# Designing a minibinder for a 2'-5' RNA ligase

The target is the 2'-5' RNA ligase from Clostridiaceae.

Target sequence: MKYYLVALFDKDSYSFVESIQKNICKKYKLYRKLPVLHITLEVIDDPDIDKLDKIVSDVMKPYKRFRVELNGVICFDPPYKSVNLKVENKGYITRLVRHINENLKIHHFKVREDINNWDLHVSLASTNYAIRKWSTDEYRIACENTRNANPKKVARIDRLELWKPINNKKTMTVKSFSLKEY

Starting binder: GRFPVPPGMSPREQELWRELERRLRARGASDEQVREALADFEDLAQNNGNPFPDVTLEEYLENLIEAV

Computed backbone of the complex, before any changes:
């Protein structure tokens, strides 16, 4: 089973990104429940969870709540047909992603191989599991309109979570790694 | 199986629902575990906000079985 290490926004940053997500998803009636907004930092195949928890906790010890720059849009073509906010690949998030990947590799975890070419993003909408499968034309229009709005925000990350790929609030979050305020 | 297929499922979703119940029972899952897993599968099939856009229904079924 693949596990997902994700960065999560504080309340105010989440509300900003969610407003953009709501505009797209409600207009095209894609979901009854909006997907949870997150930034995927790493994907781990069949991890030893207790060992993973210790490594990630140790890597995170010097980190406080940090900022990410949301700047523009990345759209992934079919079969995904997804509209995403681009996360600038710089600052604390870049170092954190690299440190986690390197430490997990040293301990022989099955992780992503080419982390330096990873396009960090926040997925807003996708055709996958949508109530209504939007057409390629609808996807292109939504992508273009969002790109033309040129969304920009300095958003704040207040925790990491380890998710198993089960869309259930009670069971999805396996571990939580809170970031302290300064 | 003991749990009837909910209304509004596609033929493929109905197949996966029945297979999920069958495989969970073969692994010795309780009625409560089967019901909870089927409820999670139904929520995903009805598009209740999936944050894993690259996970297929077949992969999700495997994840549910492994999680039990």
């Amino acid at each position: 089973m693949k596990y997902y290490l994700v960065a999560l926004f504080d309340k105010d940053s989440y509300s900003f990104v969610e407003s953009i997500q709501k505009n797209i998803c409600k207009k095209y009636k894609l979901y009854r429940k909006l997907p949870v907004l997150h930034i995927t930092l790493e994907v781990i195949d069949d991890p030893d969870i207790d060992k993973l928890d210790k490594i990630v906790s140790d890597v995170m010890k010097p980190y406080k709540r940090f900022r990410v720059e949301l700047n523009g849009v990345i759209c992934f073509d079919p079969p995904y047909k997804s509209v995403n906010l681009k996360v600038e690949n710089k600052g604390y998030i870049t170092r954190l992603v690299r440190h986690i990947n390197e430490n997990l590799k040293i301990h022989h975890f099955k992780v992503r191989e080419d982390i330096n070419n990873w396009d960090l993003h926040v997925s807003l909408a996708s055709t996958n599991y949508a109530i209504r499968k939007w057409s390629t034309d609808e996807y292109r229009i939504a992508c273009e309109n969002t790109r033309n709005a040129n969304p920009k925000k300095v958003a704040r990350i207040d925790r990491l979570e380890l998710w198993k790929p089960i869309n259930n609030k009670k069971t999805m979050t396996v571990k939580s790694f809170s970031l302290k305020e300064y | 199986g003991r749990f009837p297929v909910p209304p509004g499922m596609s033929p493929r979703e109905q197949e996966l629902w029945r297979e999920l119940e069958r495989r969970l029972r073969a692994r010795g899952a309780s009625d409560e575990q089967v019901r909870e897993a089927l409820a999670d599968f139904e929520d995903l099939a009805q598009n209740n906000g999936n944050p894993f856009p690259d996970v297929t229904l077949e992969e999700y079924l495997e994840n549910l079985i492994e999680a039990v």

All structures and outcomes here are computed predictions and may not reflect real binding.

## L44V + A67D

The starting binder is the first reference. It has no reliably predicted placement, so L44 in its second helix and A67 in its third have no assignable contacts. What does L44V + A67D do to affinity?

It raises predicted affinity, and both replacements enter the reference. V44 rests against the target's Y129 and N167, while D67 forms a salt bridge with K164 and touches I166. A compact hydrophobic group and a complementary charge may help settle the binder, though their contributions cannot be separated.

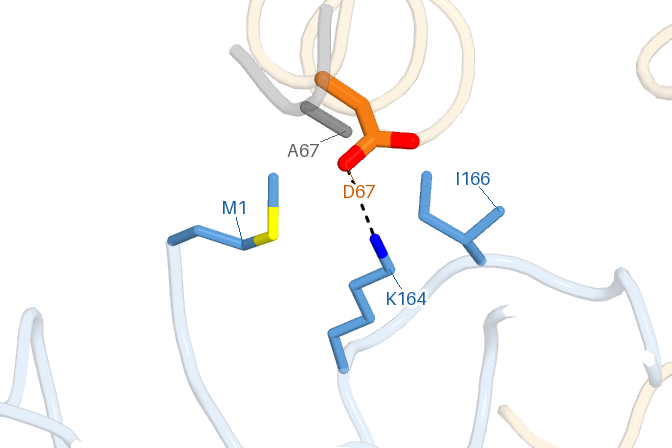
A67D near target M1, K164 and I166, with the old side chain gray, the new one orange and target residues blue. Here and below, any dashes link polar atoms that lie close in one sampled model; a bond that most other predictions lack is treated as absent in the text.

## N47G + L57P

Binder loop residue N47 hydrogen-bonds to the backbone of target L30 and Y129 and touches Y31, Y129 and A130. L57, in the third helix, meets Y129 through both side chain and backbone. Would N47G + L57P be worth keeping?

Yes, predicted binding improves, and the pair joins the reference. G47 makes backbone-to-backbone hydrogen bonds with target R32 and K33, while P57 only grazes Y129. Binder G49, N50 and P51 all gain contact with target N167. Glycine's flexibility may let the loop fit more closely, although proline could also contribute.

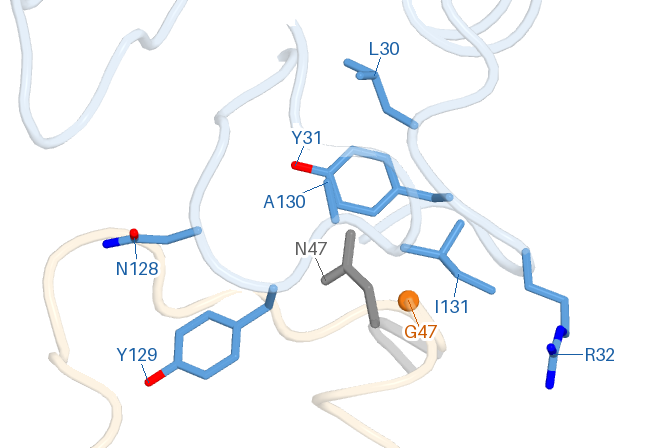
N47G beside target L30, Y31, R32 and N128 to I131.

## Q46E + E66L

Q46, in the binder's second helix, hydrogen-bonds to target R32. E66, in the third, touches target M1 and bonds to its backbone, but lies near the like-charged target D46. Would you expect Q46E + E66L to destabilise the complex?

Yes, the complex is predicted to be less stable, so the reference stands. E46 forms a salt bridge with R32, and L66 still touches M1 without the charge conflict. Losing the hydrogen bond to M1 may outweigh these apparent gains, but either replacement could be responsible.

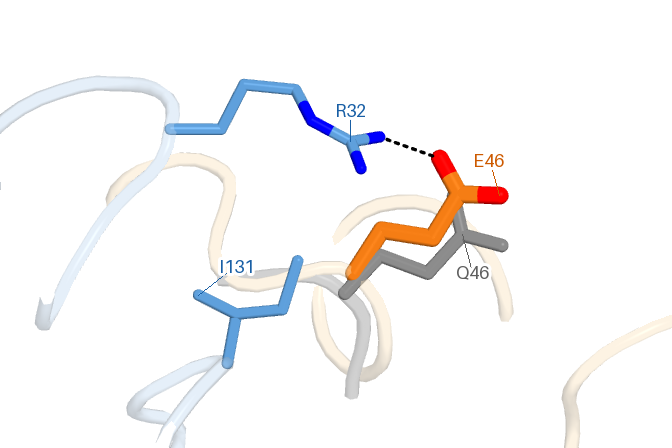
Q46E with target R32 and I131.

## D40L

D40, in the binder's second helix, hydrogen-bonds to target N168. Does D40L improve affinity?

Yes, predicted affinity rises sharply, and this design becomes the reference. L40 lies against N168, and binder N63 gains contact with target I166. Leucine favors helices more than aspartate does and is easier to withdraw from water, which may more than repay the lost hydrogen bond.

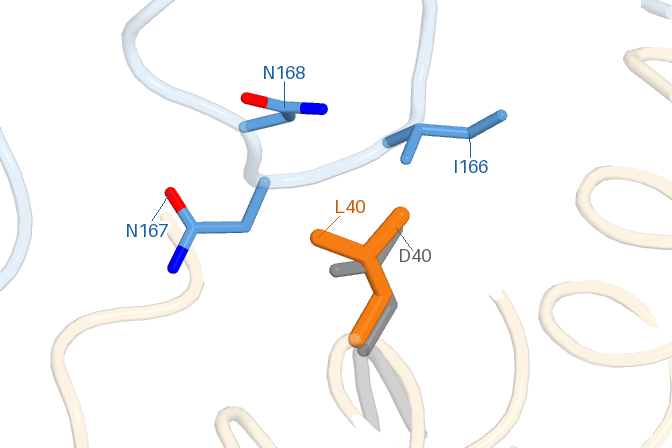
D40L beside target I166, N167 and N168.

## F52S + P57I

Binder loop residue F52 nestles among target Y4, W163, P165, I166 and M172, while P57 in the third helix only brushes Y129. What happens to binding with F52S + P57I?

Predicted binding deteriorates greatly, and neither replacement is kept. Of the ring's partners, S52 retains only Y4. I57 lies against Y129, and binder P51, P53 and V55 gain contacts with target H38, S123 and Y129 respectively, but N63 leaves I166. Vacating the hydrophobic patch is a plausible cause, though this trial does not isolate it.

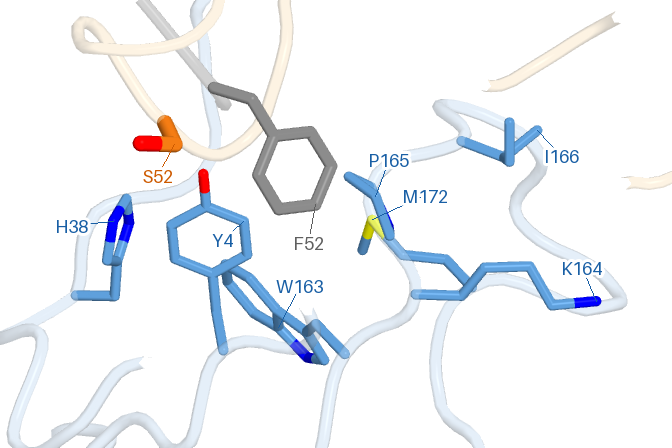
F52S amid target Y4, H38, W163 to I166 and M172.

## Q46F

The reference still has Q46, hydrogen-bonded to target R32. What does Q46F do to affinity?

It leaves predicted affinity about the same, so Q46 stays. F46 gives up the bond and leans on target I131. A hydrophobic contact seems to substitute for a polar one of similar value.

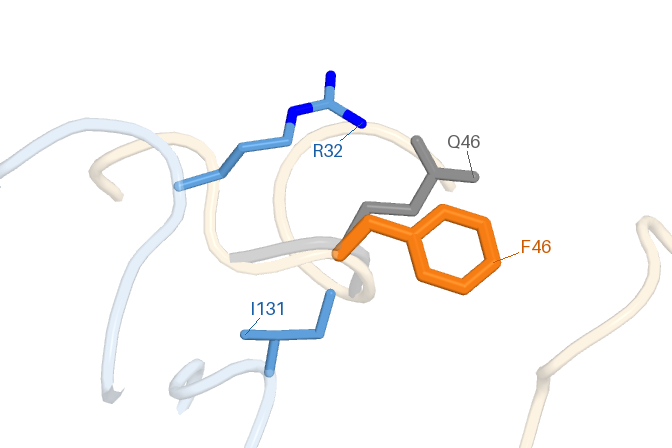
Q46F near target R32 and I131.

## N48T

Binder loop residue N48 touches target K33 and hydrogen-bonds through its own backbone to N167. Would N48T be worth adopting?

No, predicted binding declines steeply, and the reference is unchanged. T48 keeps both contacts. Binder V55 gains a backbone bond to target N128 and P57 settles against Y129, while N63 loses I166. These contacts do not explain so large a drop. Threonine, branched close to the backbone, may disfavor a loop shape that asparagine allows.

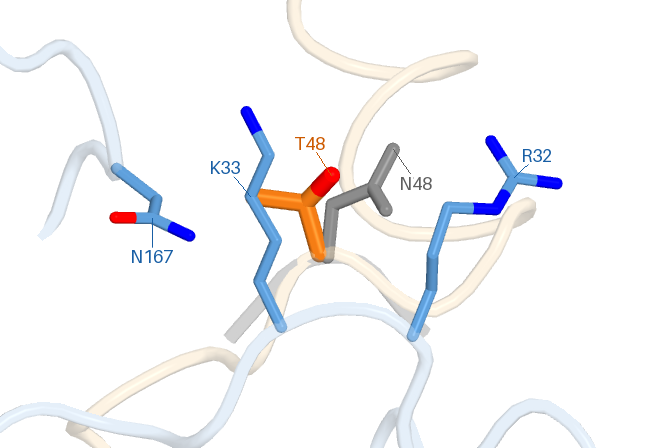
N48T with target R32, K33 and N167.

## L64F + E66S

In the binder's third helix, L64 rests on target I166, and E66 touches and hydrogen-bonds to M1 near target D46. Would you expect L64F + E66S to destabilise the complex?

Yes, the predicted loss of stability is severe, and the pair is discarded. The binder no longer has a dependable placement, so no new contacts can be read. Phenylalanine may be too bulky beside I166, or serine too short to reach M1.

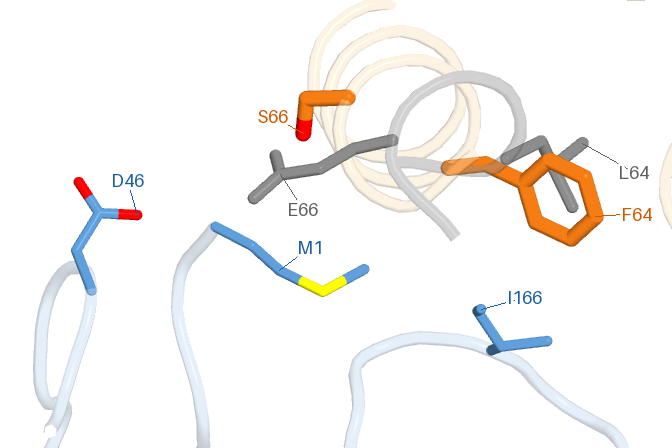
L64F + E66S with target M1, D46 and I166.

## T56V + D67M

Binder loop residue T56 bonds through its backbone to target Y129. D67, in the third helix, touches I166 and forms a salt bridge with K164. Does T56V + D67M improve affinity?

No, predicted affinity falls far below that of the reference, which stays. V56 keeps the backbone bond and adds contact with target Y80, while M67 holds only I166. Binder E13 gains a salt bridge with target K133, but N48 loses K33 and N63 loses I166. Removing the charge opposite K164 may loosen the third helix, though an effect of valine cannot be excluded.

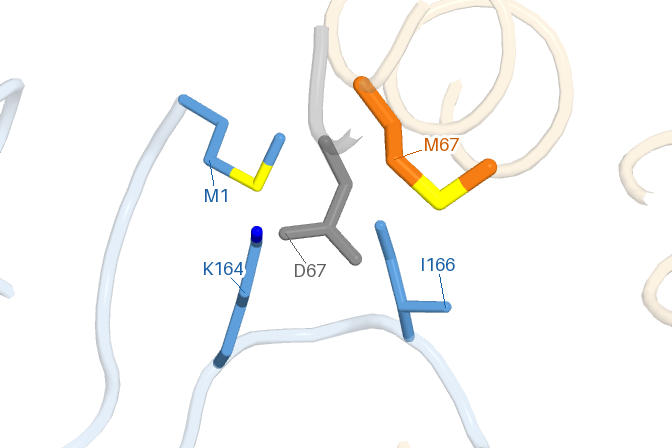
D67M near target M1, K164 and I166.

## P51V

Binder loop residue P51 sits against target W163, N167 and M172. What happens to binding with P51V?

Predicted binding weakens greatly, so proline stays. V51 keeps W163 and M172 but trades N167 for P35 and V36. Binder N50 gains a hydrogen bond to target N167, while N63 loses I166. Since valine still finds hydrophobic partners, proline's advantage probably lies in restraining the loop next to F52.

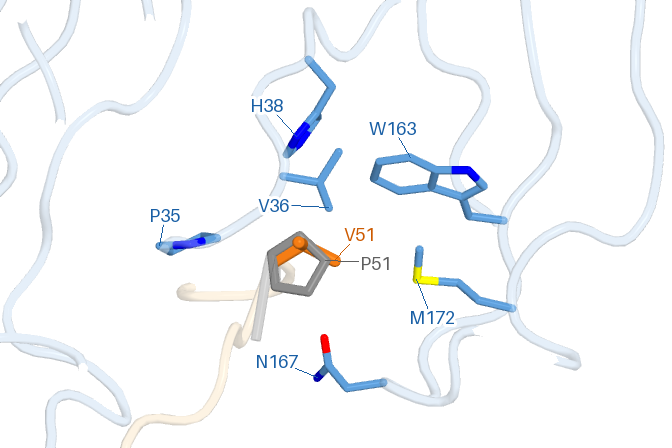
P51V among target P35, V36, H38, W163, N167 and M172.

## F52Q

The binder's F52 ring contacts target Y4, W163, P165, I166 and M172. What does F52Q alone do to affinity?

It reduces predicted affinity drastically, and F52 is retained. Q52 touches only Y4, and new contacts from binder N48 to target R32 and from N63 to P165 do not compensate. Like serine, glutamine is polar and leaves most of the patch uncovered, which suggests that the site needs a large hydrophobic group.

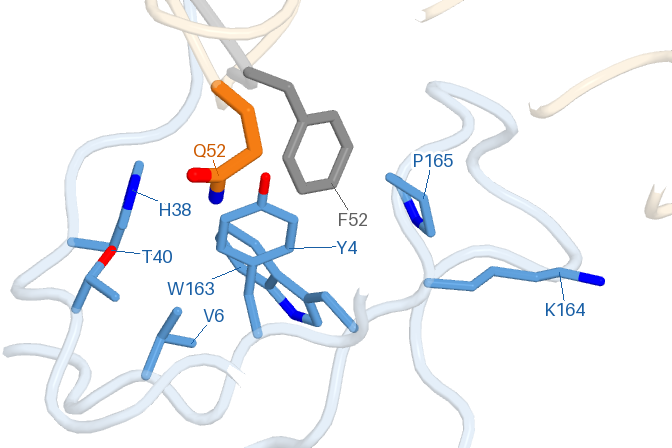
F52Q amid target Y4, V6, H38, T40 and W163 to P165.

## Y60F

Y60, in the binder's third helix, lies against target I166 and hydrogen-bonds to the backbone of N167. Would Y60F be worth keeping?

No, predicted binding declines, and the reference keeps tyrosine. F60 merely skims target Y129, P165, I166 and N167. Binder V55 gains a backbone bond to N128, but N63 loses its bond to the P165 backbone. Only a hydroxyl has been removed, so that group probably anchors the ring against this target loop.

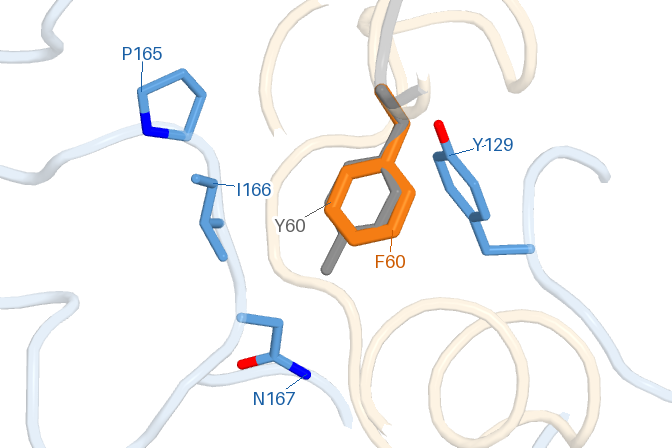
Y60F with target Y129, P165, I166 and N167.

## D43E + N63L

D43, in the binder's second helix, has only glancing contact with target N167. N63, in the third, touches M1 and I166 and hydrogen-bonds to the P165 backbone. Would you expect D43E + N63L to destabilise the complex?

Yes, predicted stability falls heavily, and both replacements are dropped. E43 finds no lasting partner. L63 touches M1, P165 and I166, but its side chain cannot hydrogen-bond. Binder V44, N48 and F52 lose target N167, K33 and I166 respectively. The missing polar anchor or the longer acid may shift the binder.

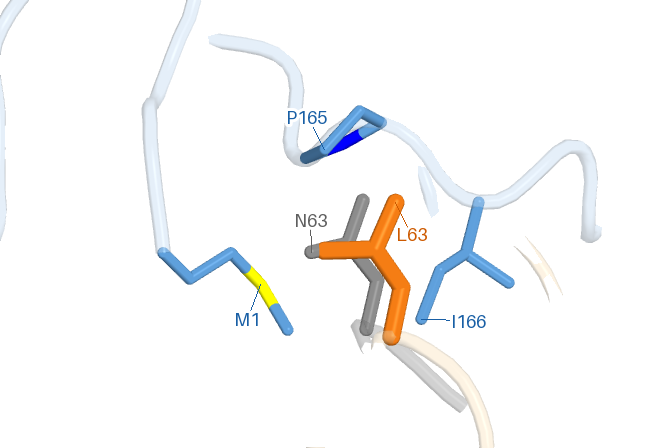
N63L beside target M1, P165 and I166.

## Q46I + G47L

Where the binder's second helix meets the loop, Q46 hydrogen-bonds to target R32, and G47 pairs backbone to backbone with R32 and K33. Does Q46I + G47L improve affinity?

No, predicted affinity drops steeply, and the reference stands. Both new residues make only faint contact with R32 and I131. Binder N48 and G49 also lose their backbone bonds to target N167 and K33 respectively. A side chain at 47 probably obstructs the loop's close approach, although isoleucine may share the blame.

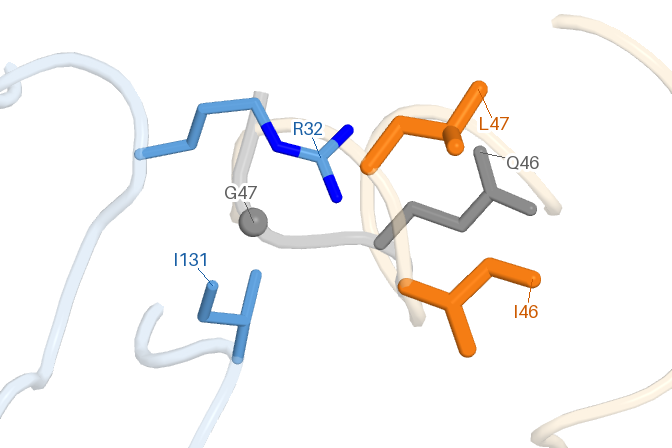
Q46I + G47L near target R32 and I131, with the old binder laid onto the new pose.

## Q46W

Binder Q46 still offers its hydrogen bond to target R32. What happens to binding with Q46W?

Predicted binding improves, and this design becomes the reference. W46 lies against R32 and bonds to it through the binder's backbone. Binder D43 now touches target Y129 and hydrogen-bonds to N167, and V44 gains a backbone bond to K133. Meanwhile, V44 loses N167 and N48 loses K33. Tryptophan's broad, electron-rich ring may suit arginine better than the smaller ring of phenylalanine, which settled on I131 instead.

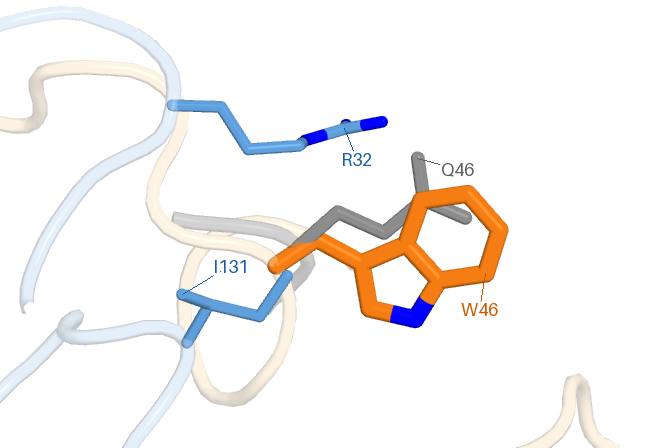
Q46W beside target R32 and I131.

## What this target wants from a binder

The best design carries D40L + L44V + Q46W + N47G + L57P + A67D. It has a confidently modelled interface and is predicted to bind far better than the start.

Its sequence: GRFPVPPGMSPREQELWRELERRLRARGASDEQVREALALFEDVAWGNGNPFPDVTPEEYLENLIEDV

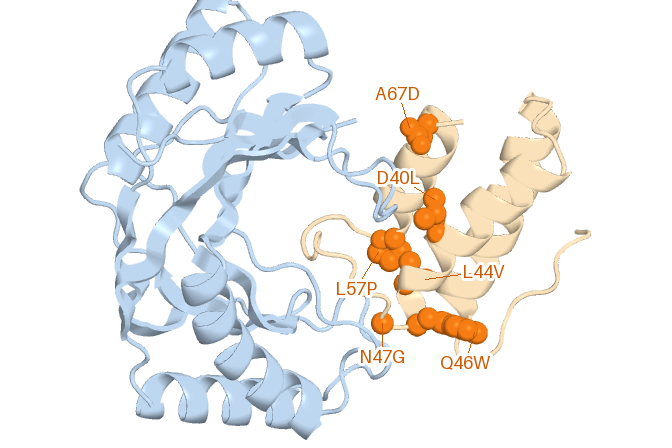
The whole final complex, with the target pale blue, the binder pale orange and side chains that differ from the start as orange spheres.

The predictions favor a closely fitting binder loop flanked by helices. In the loop, F52 covers the target's hydrophobic patch around Y4, W163 and M172, with rigid P51 beside it and asparagine at 48. Glycines at 47 and 49 accompany backbone bonds to the target's R32–K33 segment.

In the binder's second helix, they favor leucine at 40 against target N168 and tryptophan at 46 against R32. In the third, they favor the Y60 hydroxyl reaching the N167 backbone. Support for V44, P57, N63, L64, E66 and D67 comes only from paired replacements, but it points to modestly sized hydrophobic groups by target Y129 and I166, polar groups near M1, and an acid opposite K164.

The predictions argue against polar side chains at binder position 52, branched ones at 48 or 51, removal of the Y60 hydroxyl and, less certainly, bulk at 47 or 64. Even a new salt bridge can accompany weaker predicted binding, so each contact is best judged along with what changes around it.